# Mutational analysis of a minibinder against regulator of ribonuclease activity B

The starting design was a 66-residue minibinder, an extended N-terminal segment followed by three helices, modelled against an acidic face of regulator of ribonuclease activity B from Gilliamella. All structures and binding effects described here were predicted by computation, and none was measured experimentally.

Target sequence: MKDQIILAQQDTNAIIEELLEDGSDPHALYIIEHHVSSQNFDKLEKVAVEAYKLGYEATDPDEDVDDAGNVVIAFDIVTESPLKAELINAQIAEIINLTAQFGVNYDGWGTYFEDGSDDDFDDNELMETLH

Starting binder sequence: LPYYPPPGMPPWRAARRLRRLAEEMLREVRDREIRRMLREAERIEDKEEFIRRMEEVFREYLRRRR

Backbone model:
Amino acid sequence: MKDQIILAQQDTNAIIEELLEDGSDPHALYIIEHHVSSQNFDKLEKVAVEAYKLGYEATDPDEDVDDAGNVVIAFDIVTESPLKAELINAQIAEIINLTAQFGVNYDGWGTYFEDGSDDDFDDNELMETLH
Amino acid sequence: LPYYPPPGMPPWRAARRLRRLAEEMLREVRDREIRRMLREAERIEDKEEFIRRMEEVFREYLRRRR
């Protein structure tokens, strides 16, 4: 069992608890972003192709500088998921195995607060006003 | 919307995401106190301190929405 996978999965329950404690919707679909980076663009491109085959989306790559001052290229592997630890942990394991296969860094993951009150995309406010 | 990374994410990576999110929030959020907090956070150069300050901003943001 890879120690990296265990370490990356250890925080999932705490993050879910924090989201729910803050009032996030337990029944929403959450955008889960898995962060990857490498100094080698070709390796990152291969990771993106394989992530796509697995059903994920990938963001456009961009350059940055890591904490040691190295220029790196980074992007996110993205999916929508119910807020369930077993599902997020399965994604973590899948993406860590993929990045290890190509020698790409797994930098972690994150998600966003989801407000259940924004499930209406039609803005009916003031569309019809009677005086 | 507030962002939730696990602890242990490299500071450069977490800060990268949070700085972009702060810029987006400054374009859309009108609450004067939240905008003040965001501007103060953006001036923080230390990545770990910036990350902690953004957590405080997110807590206040959510509190004021309720």
């Amino acid at each position: 069992m890879k120690d990296q996978i265990i370490l990356a999965q250890q925080d999932t329950n705490a993050i879910i608890e924090e989201l729910l404690e803050d009032g996030s919707d337990p029944h929403a679909l959450y955008i889960i972003e898995h962060h990857v980076s490498s100094q080698n663009f070709d390796k990152l491109e291969k990771v993106a192709v394989e992530a796509y085959k697995l059903g994920y989306e990938a963001t456009d790559p961009d350059e940055d500088v890591d904490d040691a001052g190295n220029v790196v290229i980074a992007f996110d592997i993205v999916t929508e998921s119910p807020l369930k630890a077993e599902l997020i942990n399965a994604q973590i394991a899948e993406i860590i195995n993929l990045t290890a296969q190509f020698g790409v860094n797994y930098d972690g993951w994150g998600t966003y607060f989801e407000d259940g009150s924004d499930d209406d995309f039609d803005d009916n406010e003031l569309m019809e006003t009677l005086h | 919307l507030p962002y939730y990374p696990p602890p242990g994410m490299p500071p450069w990576r977490a800060a990268r995401r949070l700085r972009r999110l702060a810029e987006e929030m400054l374009r859309e959020v009108r609450d004067r106190e939240i905008r003040r907090m965001l501007r103060e956070a953006e001036r923080i150069e230390d990545k770990e301190e910036f990350i902690r300050r953004m957590e405080e901003v997110f807590r206040e943001y959510l509190r004021r929405r309720r």

The binder's first residues ran beside a target strand, with P2 and Y4 forming backbone hydrogen bonds to target F113 and T111. In binder helix 1, W12 lay against target S37, D64, D66, D67 and V72, while R13, R16, R17 and R20 formed salt bridges. Helix 3 added a smaller patch that included L62 and R65. Each mutant was compared with its parent, the best design at that point.

## 1. P2R and P11L

The double mutant P2R/P11L scored far below the parent. Binder P2 had rested on target F113, and P11, at the start of helix 1, on target D67. Losing two rigid prolines may have loosened the segment, but the mutant could not be placed reliably, and the two effects were not separated.

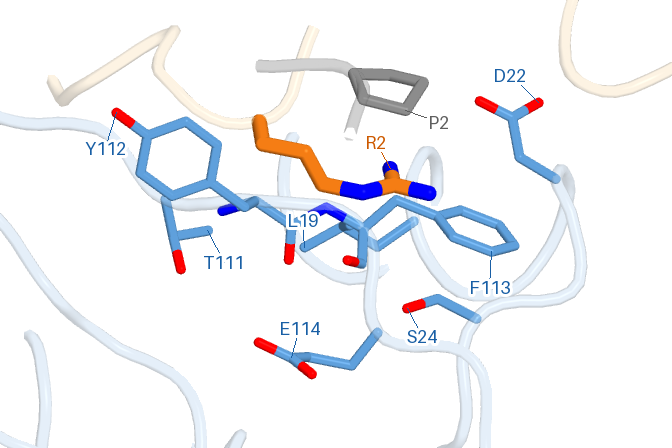
P2R laid onto the parent's pose near target D22 and F113, with the old side chain gray, the new one orange and target residues blue. Throughout, dashed lines are the polar contacts of just the one model drawn; only those that persist from model to model count as bonds in the text.

## 2. R16Y and R17H

Together, R16Y and R17H scored far below the parent. In helix 1, R16 had formed salt bridges with target D62 and D64, while R17 paired with target E33 and hydrogen-bonded to Y112. No dependable pose emerged; removing two positive charges plausibly made a poorer match to the acidic surface.

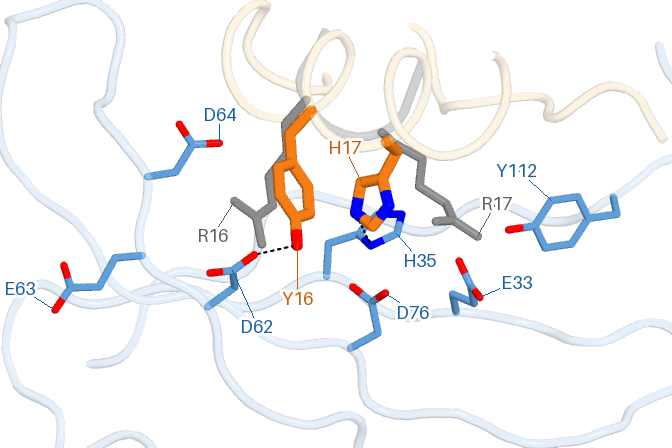
R16Y and R17H with target E33, D62, D64 and Y112.

## 3. L62R

L62R scored far below the parent. This helix 3 leucine had lain against target D22 and F113. Although arginine could in principle pair with D22, the model found no convincing arrangement, suggesting that a compact nonpolar group suited the site better.

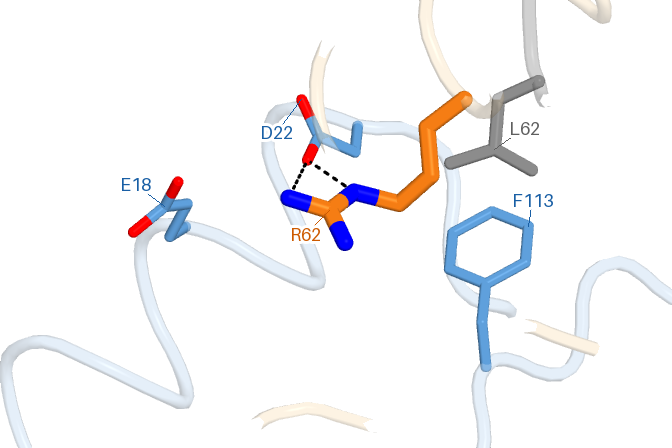
L62R beside target E18, D22 and F113.

## 4. Y3I

With Y3I, the design scored below the parent. The tyrosine, in the binder's short strand, had hydrogen-bonded to target H35 and covered G110, T111 and Y112. The pose shifted, leaving isoleucine only grazing target M127 and L130, and binder residues 1 and 2 lost contacts with target F113. The tyrosine apparently helped to hold the strand in place.

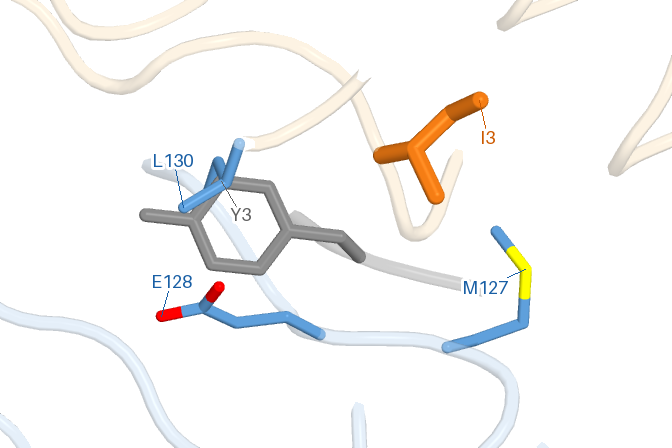
Y3I near target M127, E128 and L130, with the parent laid onto the mutant's pose.

## 5. L1R

L1R scored about level with the parent and was not kept. The N-terminal residue exchanged its contact with target F113 for one with Y112 and a salt bridge to E114. The added charge pair brought no net predicted benefit.

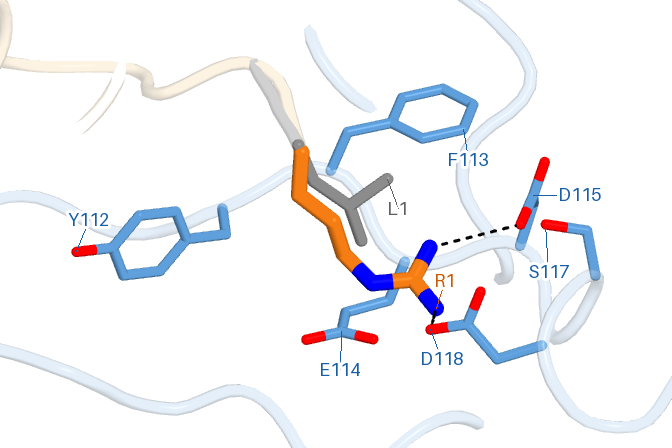
L1R with target Y112, F113 and E114.

## 6. L1P

L1P scored far above the starting design and became the parent. Proline sat against target Y112 instead of F113, and binder R66 lost a hydrogen bond to the backbone of target D22. Since arginine had also reached Y112 without benefit, the gain may have come from proline's rigid ring, which stacks well on aromatic side chains.

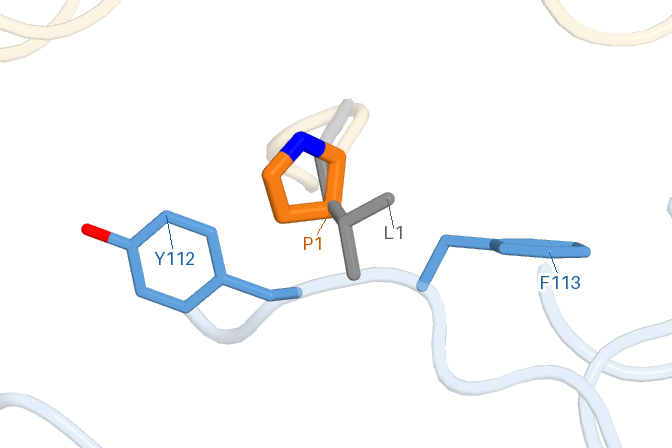
L1P beside target Y112 and F113.

## 7. R17I

R17I scored on a par with the parent and was set aside. Isoleucine touched target H35 in place of arginine's interactions with E33 and Y112, and binder M9 lost contact with target G108 and W109. The E33 salt bridge thus appeared replaceable, perhaps because the new packing compensated.

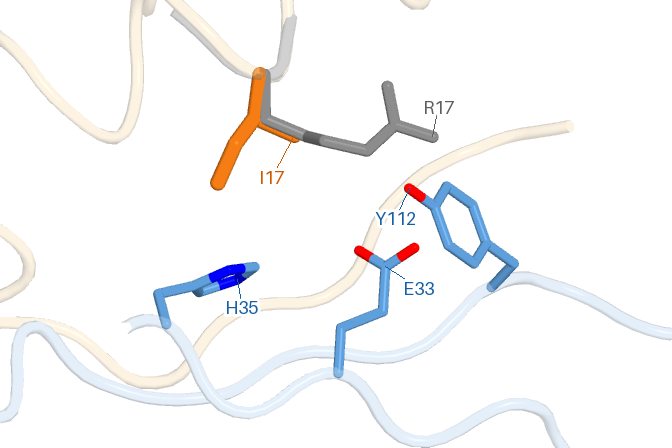
R17I with target E33, H35 and Y112.

## 8. P1L and I34V

Combining P1L with I34V gave a mutant that scored far below the parent. Residue 1 moved from target Y112 back to F113, while position 34, in helix 2, had no persistent target contact in either form. The reversion was the likelier cause given mutant 6, although I34V could have affected the fold.

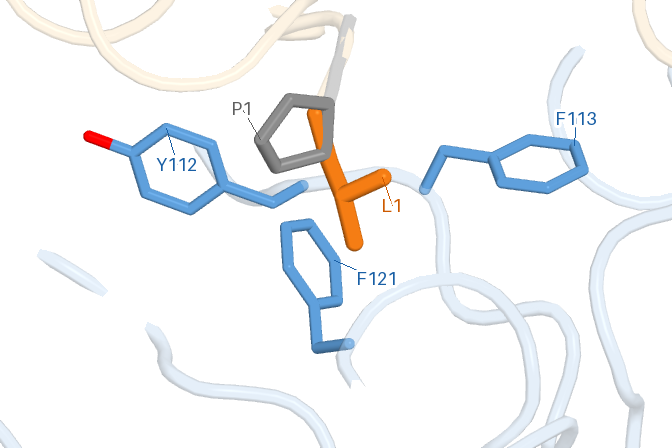
P1L near target Y112, F113 and F121.

## 9. R16E and L21F

The R16E/L21F mutant scored far below the parent. It had no reliable pose, but glutamate at position 16 would be expected to repel target D62 and D64, the arginine's former partners. Phenylalanine may also have crowded target Y112, which L21 had contacted from helix 1. Neither mutation was tested alone.

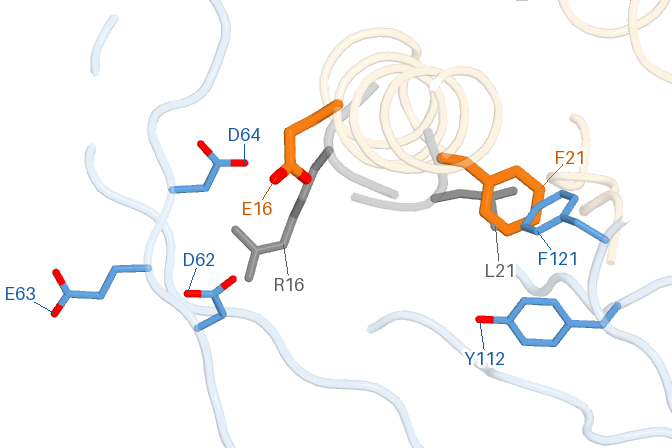
R16E and L21F with target D62, D64 and Y112.

## 10. P1D

P1D scored far below the parent. It removed the proline that lay on target Y112, and the binder's placement became uncertain. Aspartate offers little nonpolar surface, and its charge was probably unwelcome on this acidic target.

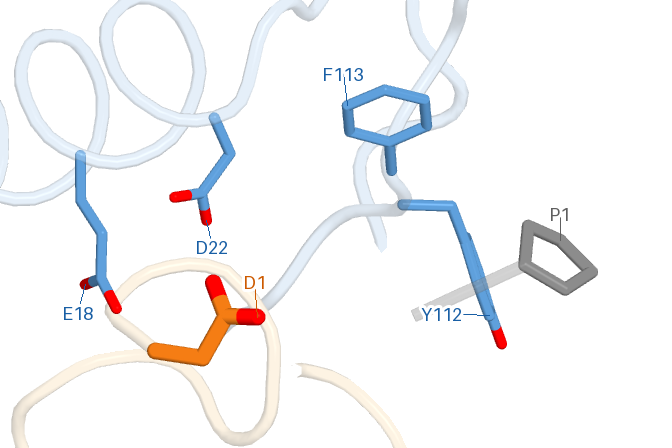
P1D laid onto the parent's pose near target E18, D22, Y112 and F113.

## 11. P6S and G8D

The loop mutations P6S and G8D scored above the parent, and both were carried forward. P6 had rested on target D11 and W109. Serine kept the W109 contact and hydrogen-bonded to that residue's backbone through both its own backbone and its side chain. Binder D8 only brushed target A8 and residues 106 to 108. Serine has the amide hydrogen and hydroxyl that proline lacks, so extended pairing with the target strand was a plausible explanation, though this mutant did not isolate it.

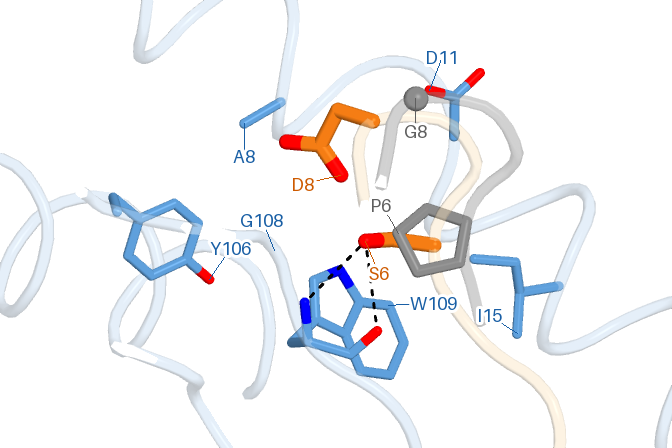
P6S and G8D with target A8, D11, Y106, G108 and W109.

## 12. P2R and S6P

P2R with S6P scored far below the parent. Restoring proline at position 6 removed the hydrogen bonds to target W109, and binder D8 now lay near the like-charged target D11. R2 gained salt bridges to target E18 and D22 but no longer packed against F113. Either mutation could have contributed.

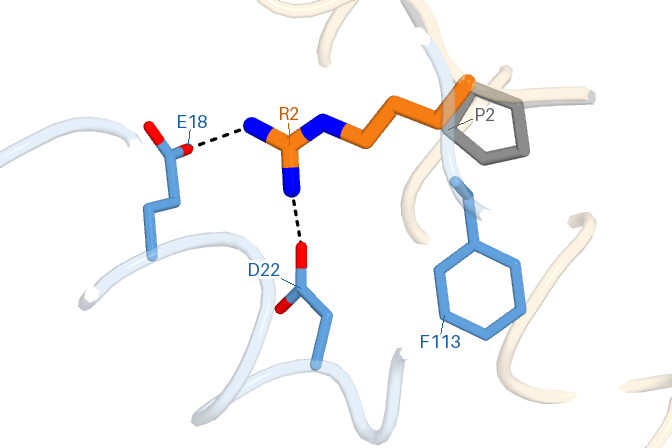
P2R from the double mutant, with target E18, D22 and F113.

## 13. P10R and L62I

The pair P10R and L62I scored below the parent. In the loop before helix 1, R10 turned a packing contact with target D107 into a salt bridge. I62 still touched target F113, but both it and binder Y4 lost their packing against target D22. That loss, or a more flexible loop, may have outweighed the new charge pair.

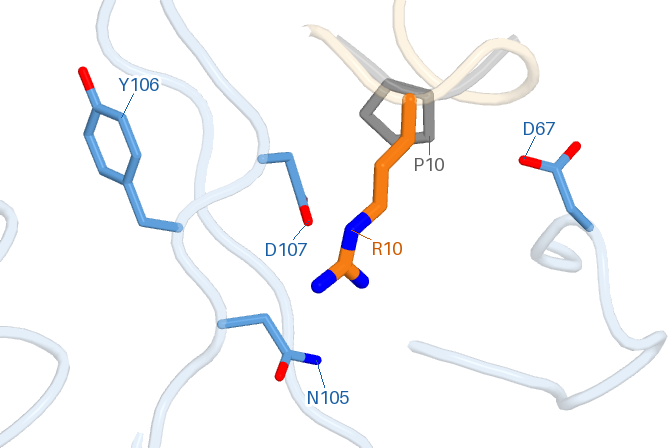
P10R near target D67, Y106 and D107.

## 14. R27V

R27V scored much the same as the parent and was not retained. Neither side chain at this helix 1 position made lasting contact with the target, consistent with the neutral result.

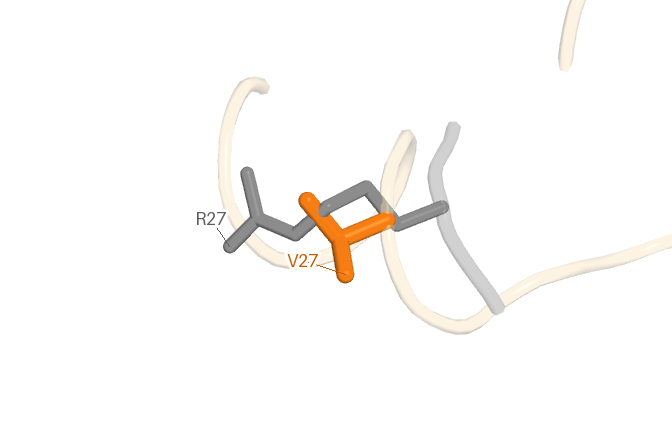
R27V, with no target residue close enough to be drawn.

## 15. Y3A

Y3A scored far below the parent. Alanine lacks both the hydroxyl that bonded to target H35 and the ring that covered G110 to Y112, and no trustworthy pose was obtained. Together with Y3I, this pointed to the tyrosine as an anchor.

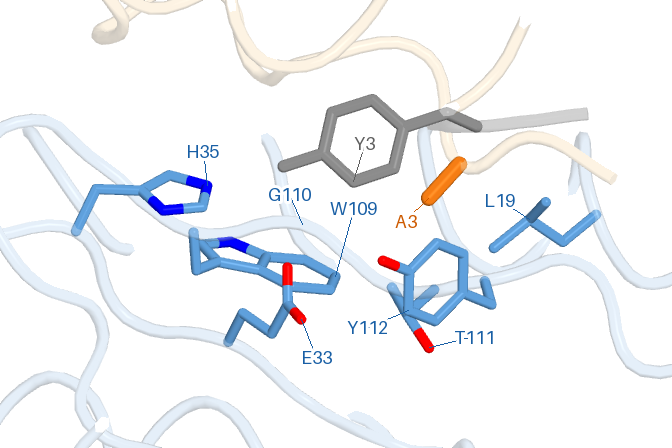
Y3A with target H35, G110, T111 and Y112.

## 16. R17F

With R17F, the design scored below the parent. Phenylalanine lay against target Y112 but gave up the hydrogen bond to it and the salt bridge to E33. Isoleucine had lost these without penalty in an earlier parent, so charge alone was an unlikely explanation. The larger ring, which lacked isoleucine's contact with target H35, may have fitted less well.

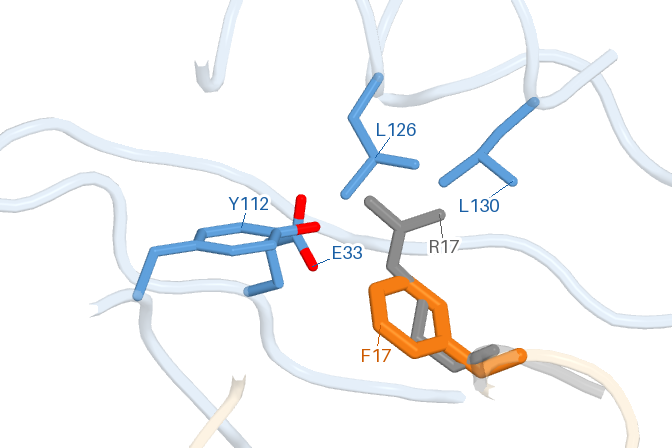
R17F near target E33, Y112, L126 and L130.

## 17. P2R

On its own, P2R scored far below the parent. Arginine kept the backbone hydrogen bond to target F113 and formed salt bridges with E18 and D22. However, packing against F113 disappeared, as did the contact between binder P1 and target Y112. Exposed charge pairs seemed a poor substitute for two prolines seated on aromatic residues, which could also account for much of the decline in mutants 1 and 12.

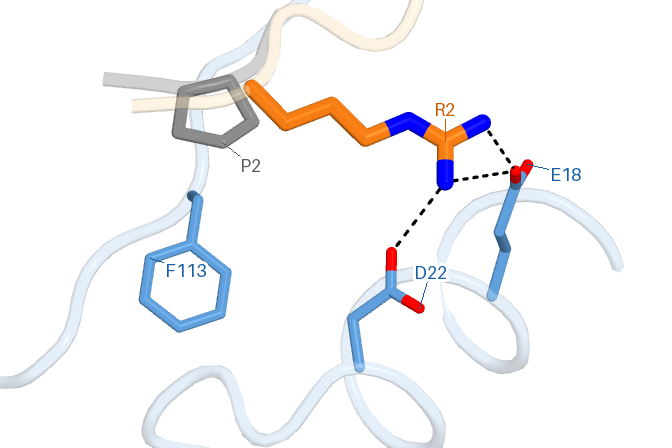
P2R with target E18, D22 and F113.

## 18. L21V

L21V scored above the parent and was carried forward. Both leucine and valine made only marginal contact with target Y112, and binder R17 lost its hydrogen bond to that residue. These contacts did not explain the improvement.

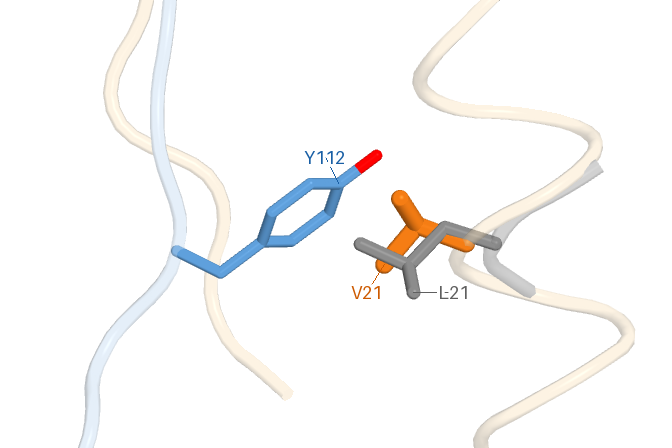
L21V beside target Y112.

## 19. R20Q

R20Q scored about even with the parent and was not adopted. Glutamine lost the salt bridge to target D62 and made no stable contact in its place. Binder R16, one helical turn away, also paired with D62, which may have made R20 dispensable.

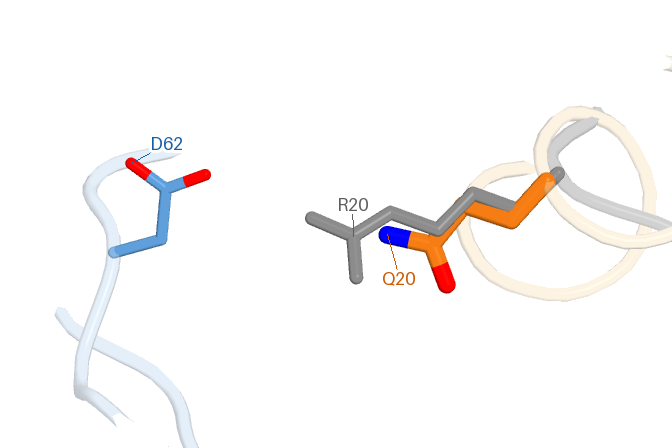
R20Q beside target D62.

## The final design and what the target favors

The best design was mutant 18, which carried L1P, P6S, G8D and L21V. It scored far above the starting design, and its interface was predicted with confidence.

Final binder sequence: PPYYPSPDMPPWRAARRLRRVAEEMLREVRDREIRRMLREAERIEDKEEFIRRMEEVFREYLRRRR

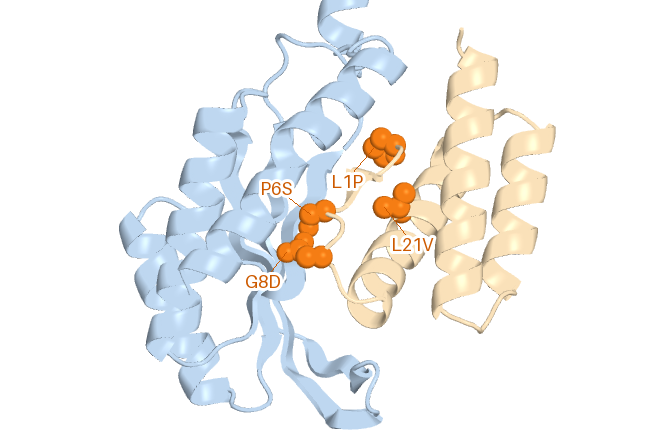
The final complex, with the target pale blue, the binder pale orange and the side chains changed from the start as orange spheres.

The predictions favored an N-terminal segment fitted closely along target W109 to F113. This called for prolines at binder positions 1 and 2 against target Y112 and F113, and tyrosine at 3 reaching target H35. Serine at 6, introduced together with D8, added hydrogen bonds to the backbone of target W109. Leucine at 62 covered target D22 and F113, and valine was preferred to leucine at 21 for reasons that remained unclear.

On helix 1, the favored designs kept R13 against target D76 and D107, and R16 against target D62 and D64. R16 was changed only in double mutants, and the roles of binder Y4, W12 and R13 rested on modelled contacts alone. Position 17 tolerated isoleucine but fared worse with phenylalanine, and position 20 tolerated glutamine.

The predictions disfavored aspartate or leucine at position 1, smaller nonpolar residues at 3, and arginine at 2 or 62. Although the target was acidic, no mutant with an added arginine scored above its parent, so the modelled interface rewarded close packing and backbone pairing over extra positive charge.